# Mutating a minibinder against bacterial ribonuclease P protein

The target was the protein component of bacterial ribonuclease P.

Target sequence: MHNLKTDSDFSFKKENRIKSKNAFQIVYKTGRSVVDSMSVMYVLANDEKNIKIGFAVGKKMGNAVVRNRVKRLMREVFRHRRSELKDSIHIIWVARKKLIAADIYTYDRIFMRLAKRAGILK

Starting binder: DDNEPMVLVPFNPETDDENKALDELMQILRERVDTSRIVRIVEVGIYEVEWDGEDSKYILVLAVELQ

A model of the two together, with the target as the first chain:
């Protein structure tokens, strides 16, 4: 039982936090944006063979329950669509007010529309 | 839609001054758009961000409408 911990899990999280902080700042400063009435998507190509994504929701768009729902729906869409995306990209997906109350089908449609315009689909 | 650009910066709501961050956002916006085209502010506010599965990040957002 003592040897069931994996160093790879710890190393991965530590390494990702360092890279995520730097990548997060780089994407918003130098990333390319595609804009829609319901959301904005920032994308930046990178040399790491992975996809990193941020889900952003405004604090004034609702209480914690509402904001957590928005992020949960964004996360579910990304999880579902991840295999259709090019790798080596960083993404920040920003909800606008009109997206807040939408159903998951709208989240999915908007994500794929913006991903296509951003040129990040396989 | 190129007529509603959005700019954003990292923001720590416990330590950072919102007015100073807004000034920074205006500077970024001036570098990217002709500010004489700005018709109105569409959005301003603090956004929480779940980045790469980790919570506790924030940005300040400014979006404008251009003519």
């Amino acid at each position: 039982m003592h040897n069931l911990k994996t160093d790879s899990d710890f190393s991965f999280k530590k390494e990702n936090r360092i890279k995520s902080k730097n990548a997060f700042q780089i994407v918003y400063k130098t990333g390319r944006s595609v804009v829609d009435s319901m959301s904005v998507m920032y994308v930046l190509a990178n040399d790491e063979k992975n996809i990193k994504i941020g889900f952003a929701v405004g604090k004034k768009m609702g209480n914690a329950v509402v904001r957590n729902r928005v992020k949960r729906l964004m996360r579910e869409v990304f999880r579902h669509r991840r295999s259709e995306l090019k790798d080596s990209i960083h993404i920040i997906w920003v909800a606008r007010k009109k997206l807040i109350a939408a159903d998951i089908y709208t989240y999915d449609r908007i994500f794929m529309r913006l991903a296509k315009r951003a040129g990040i689909l396989k | 839609d190129d007529n509603e650009p959005m700019v954003l910066v990292p923001f720590n709501p416990e330590t950072d001054d919102e007015n100073k961050a807004l000034d920074e956002l205006m500077q970024i916006l001036r570098e990217r758009v002709d500010t004489s085209r700005i018709v109105r502010i569409v959005e301003v506010g603090i956004y929480e961000v779940e980045w790469d599965g980790e919570d506790s990040k924030y940005i300040l957002v400014l979006a404008v409408e251009l003519q």

Nothing here was measured in the lab: all structures and binding effects are computational predictions.

## Strand 2 and the neighbouring loop

Step 1 was Arg30→Phe + Glu48→Asp + Asp52→Pro. The binder's helical Arg30 had no stable contact. Its Glu48, in strand 2, paired backbones with target Val57 and formed salt bridges to Arg67 and Lys71, while its loop residue Asp52 rested on target Lys52 and paired with Ile53. The variant ranked lower and was dropped. The shorter Asp48 lost Arg67, and Pro52, which has no backbone NH, touched Phe55 but lost the Ile53 hydrogen bond. Either loss could have mattered.

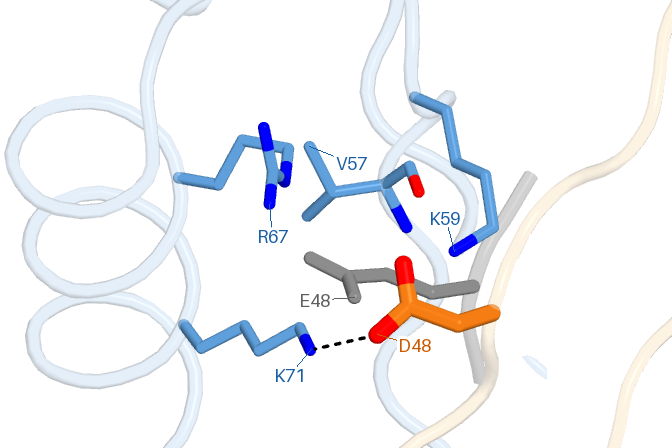
Glu48→Asp beside target Val57, Arg67 and Lys71, with the old side chain gray, the new one orange and target residues blue. Only one of the repeated predictions is pictured each time, with dashes for its possible hydrogen bonds; the discussion ignores those that don't recur across predictions.

Step 2 tried Glu50→Gly alone. This strand 2 glutamate packed against target Phe55, hydrogen-bonded to its backbone and formed a salt bridge with Arg75. The mutant ranked far lower. Only the backbone bond survived, and the binder's neighbouring Trp51 left target Phe24, Lys52 and Ile53. Losing the side chain and making the strand more flexible probably both hurt.

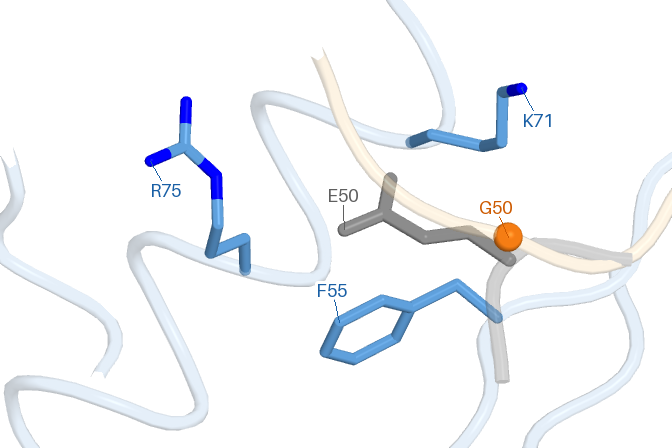
Glu50→Gly with target Phe55, Lys71 and Arg75.

Step 3 combined Glu43→Asp + Ser56→Gly, in strand 2 and the loop after it, where neither residue touched the target consistently. This ranked higher and became the current lead. Asp43 only grazed target Met61 and Gly56 had no lasting partner, so the contacts did not explain the gain. Glycine may have eased the turn, but neither mutation was tested alone.

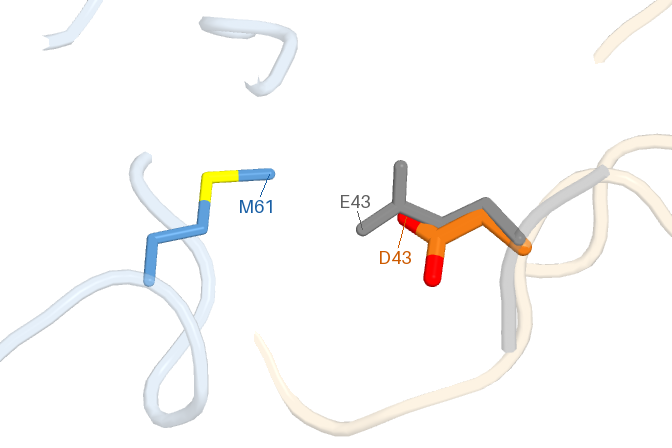
Glu43→Asp near target Met61.

## Strands 1 and 3

Step 4 was Val9→Ile + Thr35→Pro + Lys57→Tyr. Val9 in strand 1 lay against target Tyr28, loop residue Thr35 had no regular partner, and Lys57 in strand 3 lay against target Phe24. The ranking was about level, so the current lead stayed. Ile9 kept Tyr28, and Tyr57 touched both Phe24 and Lys19, but the binder's Glu48 stopped packing on Lys71. Small gains and losses may have cancelled.

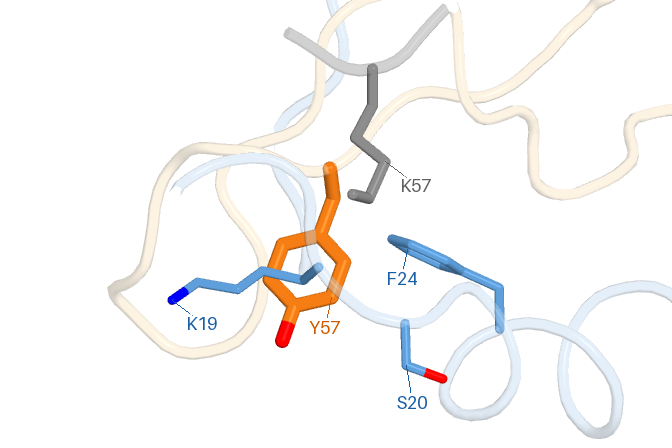
Lys57→Tyr with target Lys19, Ser20 and Phe24.

Step 5 made Met6→Ile + Leu8→Lys + Arg32→Lys. In strand 1, Met6 covered target Val40 and Val94 and made a backbone hydrogen bond to Tyr42, while Leu8 sat against Tyr28 and Tyr42. From the helix, Arg32 hydrogen-bonded to the target backbone at Tyr28 and Lys29. The combination ranked far lower. Ile6 traded Val94 and Tyr42 for Val35, Lys8 stayed on the tyrosines and added a hydrogen bond, and Lys32 lost its partners. The binder's Val9 and Pro10 also slipped off Tyr28 and Phe24, respectively. A charge on this largely nonpolar patch was one plausible cause among several.

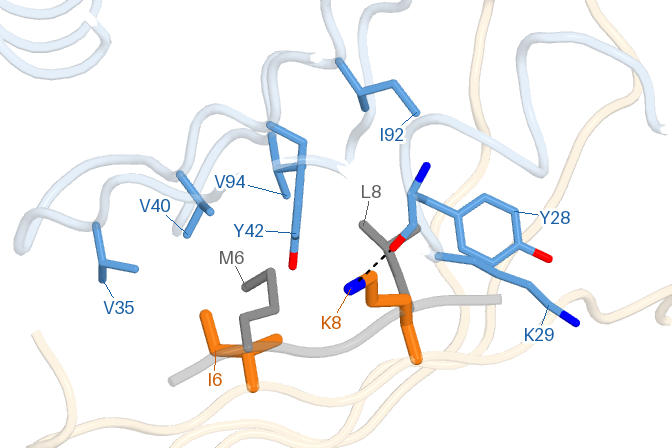
Met6→Ile + Leu8→Lys with target Tyr28, Val35, Val40, Tyr42 and Val94.

Step 6 isolated Val9→Ile, at the contact with target Tyr28. It ranked about the same and was not kept. Ile9 merely brushed the ring, suggesting that the extra carbon had nothing useful to fill.

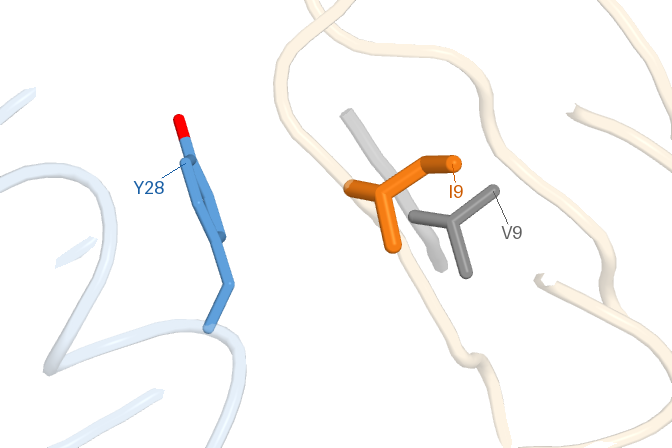
Val9→Ile beside target Tyr28.

## The middle of strand 2

Step 7 was Val44→Leu + Glu50→Pro. Val44's backbone hydrogen-bonded to target Lys60, and Glu50 held Phe55 and Arg75. The pair ranked far lower, and the binder could no longer be placed reliably. Proline was the likelier cause, since it removes both the charge and a backbone NH useful for strand pairing, though Leu44 was not tested separately.

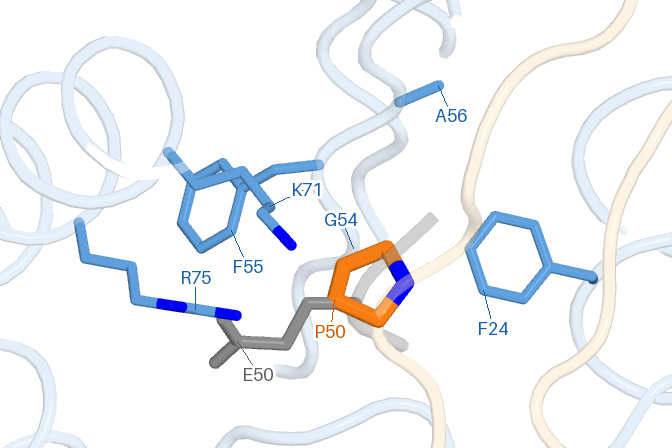
Glu50→Pro with target Phe24, Phe55 and Arg75.

Step 8 brought in Asp2→Met + Val49→Leu + Lys57→Tyr. Asp2, in the N-terminal loop, touched target Val35; Val49 sat on Phe24, Gly54 and Ala56; and Lys57 leaned on Phe24. The design ranked higher, and all three were carried forward. Met2 spread across target Val35, Asp36 and Ser37, Leu49 added Phe55, and Tyr57 packed against and hydrogen-bonded to Ser20. Broader coverage may have helped, but this step could not divide the credit.

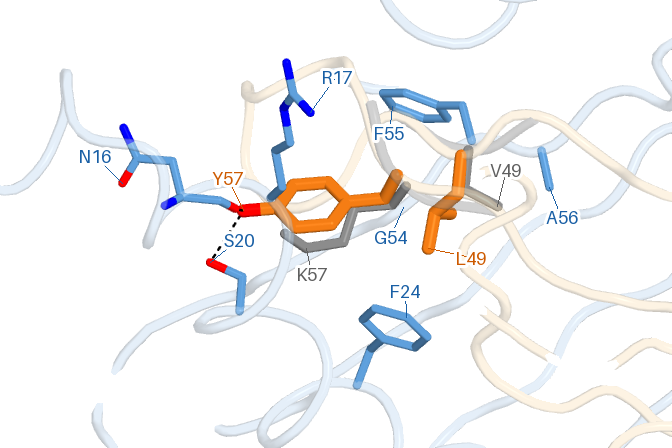
Val49→Leu + Lys57→Tyr with target Ser20, Phe24, Gly54, Phe55 and Ala56.

Step 9 made the reversion Leu49→Val, where leucine had been touching target Phe24, Gly54, Phe55 and Ala56. Valine ranked higher, giving a new current lead. It gave up Phe55, but the binder's Pro10 gained target Ile26, and its Pro13 and Glu14 reached Ile18. Compact, β-branched valine suits a strand and probably let the binder seat better. The previous gain therefore seemed to belong to Met2, Tyr57 or both.

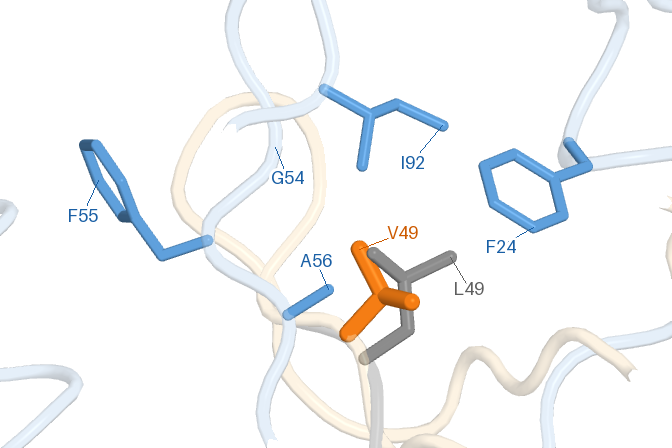
Leu49→Val with target Phe24, Gly54, Phe55 and Ala56.

## Around the target's Phe24, Tyr28 and basic helix

Step 10 was Val7→Ile + Arg32→Glu + Tyr57→Arg. Val7 grazed target Tyr42, Arg32 hydrogen-bonded to Tyr42 and the Gly31 backbone, and Tyr57 now lay across Lys19, Ala23 and Phe24. This set ranked lower. Ile7 and Glu32 made no consistent contacts, and Arg57 retained only Phe24. Losing arginine's hydrogen-bond donors at 32 or the aromatic surface at 57 could each explain the drop.

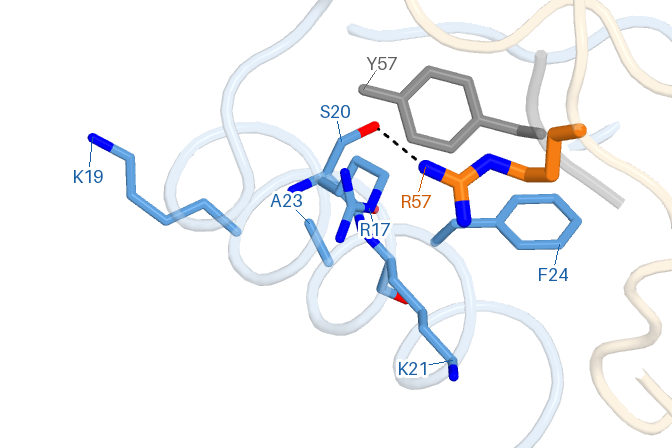
Tyr57→Arg with target Lys19, Ala23 and Phe24.

Step 11 tested Glu50→Ile, again replacing the partner of target Phe55 and Arg75. It ranked far lower. Ile50 kept the backbone bond and touched Lys71, but the salt bridge vanished and the binder shifted, losing target Ile18 and Ile26. Isoleucine is comfortable in strands, so the missing carboxylate was the best common explanation for the glycine, proline and isoleucine results.

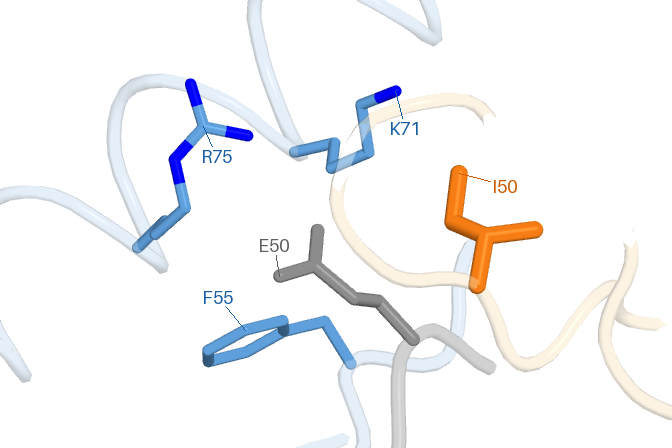
Glu50→Ile with target Phe55, Lys71 and Arg75.

Step 12 paired Val9→Ile + Asp55→Glu. Val9 rested on target Tyr28, while loop residue Asp55 had a salt bridge to Lys71 and a backbone hydrogen bond to Lys19. The result ranked lower. Ile9 just skimmed Tyr28, and Glu55 kept Lys71 but lost Lys19. Since Ile9 had been neutral in an earlier background, the longer acid in the loop was the more likely cause.

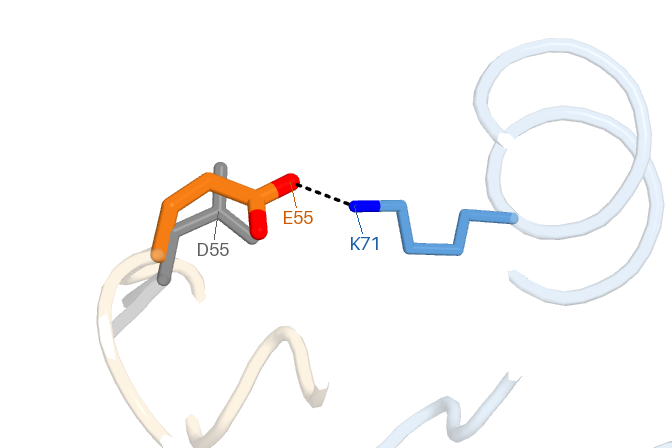
Asp55→Glu beside target Lys71.

Step 13 was Glu24→Thr, in the binder's helix, where glutamate both packed on and hydrogen-bonded to target Tyr28. Threonine ranked lower. It made no lasting contact, probably being too short, and the binder also lost Ile28's packing on target Lys29 and Asp16's salt bridge to Lys21.

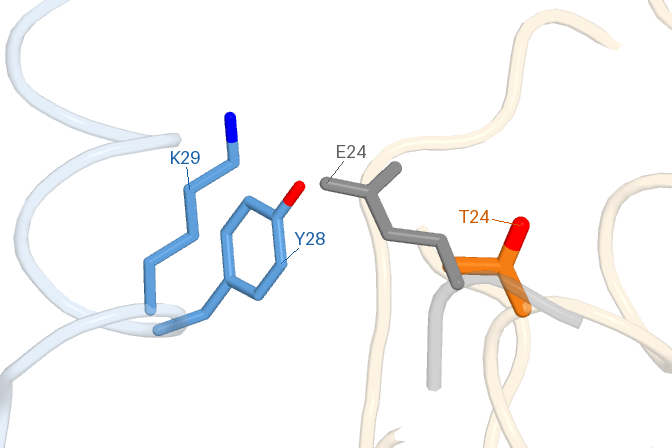
Glu24→Thr with target Tyr28 and Lys29.

## The loop contacts

Step 14 tried Gly56→Pro. In the current lead, this glycine made a backbone-to-backbone hydrogen bond with target Lys19. The mutation ranked far lower. Pro56 had no stable contact, and the binder's Val9 and Pro10 lost packing on target Tyr28, Lys21 and Phe24. Proline's rigid ring and missing NH probably did not fit this turn.

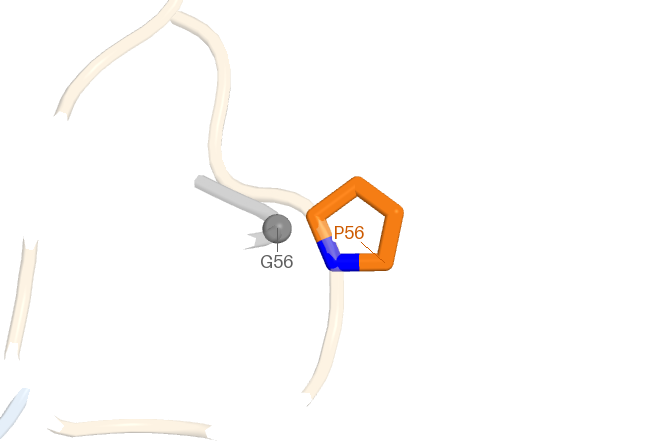
Gly56→Pro, with the old binder overlaid on the new pose and no target residue near enough to draw.

Step 15 made Asp52→Tyr, at the residue that leaned on target Lys52 and paired with Ile53. This ranked far lower. Tyr52 kept both interactions, so local contacts did not account for the fall, although grip on target Ile18, Ile26 and Asp36 weakened elsewhere. Aspartate may have shaped the loop or complemented the target's positive charge.

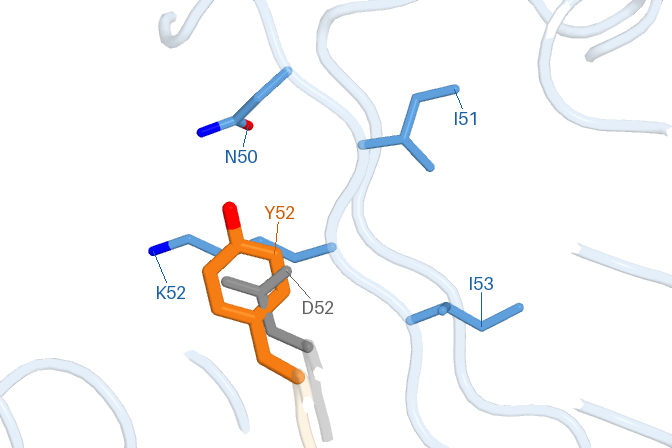
Asp52→Tyr with target Asn50, Ile51, Lys52 and Ile53.

Step 16 was Pro13→Leu + Asp43→Ala. Loop residue Pro13 packed on target Ile18, and Asp43 by now formed a salt bridge with Lys60. The double mutant ranked far lower, with no trustworthy binding pose. A looser loop, the lost charge pair or both could have been responsible.

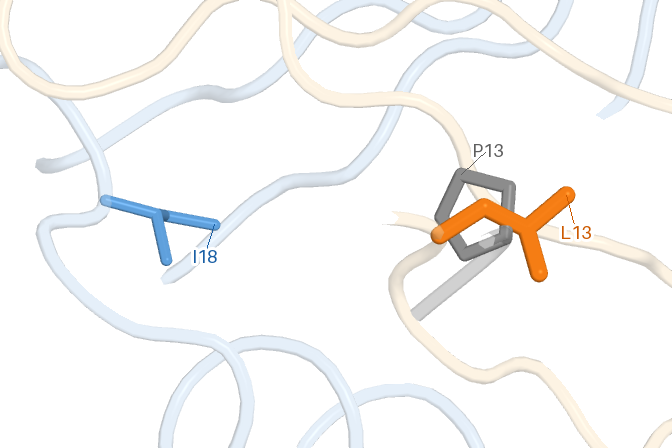
Pro13→Leu beside target Ile18.

## What this target wants from a binder

The best design was the one from step 9, carrying Asp2→Met + Glu43→Asp + Ser56→Gly + Lys57→Tyr. It ranked far higher than the start, with a confidently predicted interface.

Final binder: DMNEPMVLVPFNPETDDENKALDELMQILRERVDTSRIVRIVDVGIYEVEWDGEDGYYILVLAVELQ

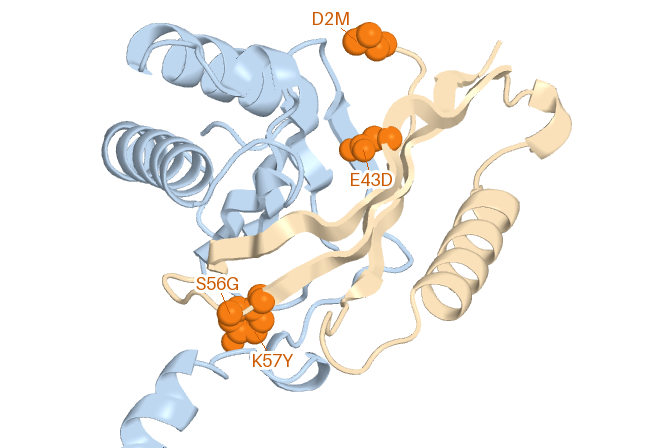
The final complex, with the target pale blue, the binder pale orange and side chains that differ from the start as orange spheres.

The predictions favored a binder strand pairing through positions 46, 48, 50 and 52 with target Lys59, Val57, Phe55 and Ile53. Acids along it faced the basic target surface. Glu50 opposite Arg75 had the clearest support, and Asp52 also resisted replacement. Glu48 opposite Arg67 and Lys71, Asp43 opposite Lys60 and Asp55 opposite Lys71 were only changed alongside other mutations.

The modelled nonpolar core placed a compact Val49 between Tyr47 and Trp51, two aromatics that were never varied, over target Phe24, Gly54, Ala56, Ile92 and Val94. Around it, Met6, Leu8, Val9 and Pro10 covered target Val40, Tyr42, Tyr28 and Phe24. The predictions also preferred a long Glu24 reaching Tyr28 and a flexible Gly56 beside Lys19, with less direct support for Met2, Arg32 and Tyr57.

They argued against removing the acid at 50, putting proline in the paired strand or at 56, and adding bulk at 49 or 52. Extra size at 9 brought no predicted benefit.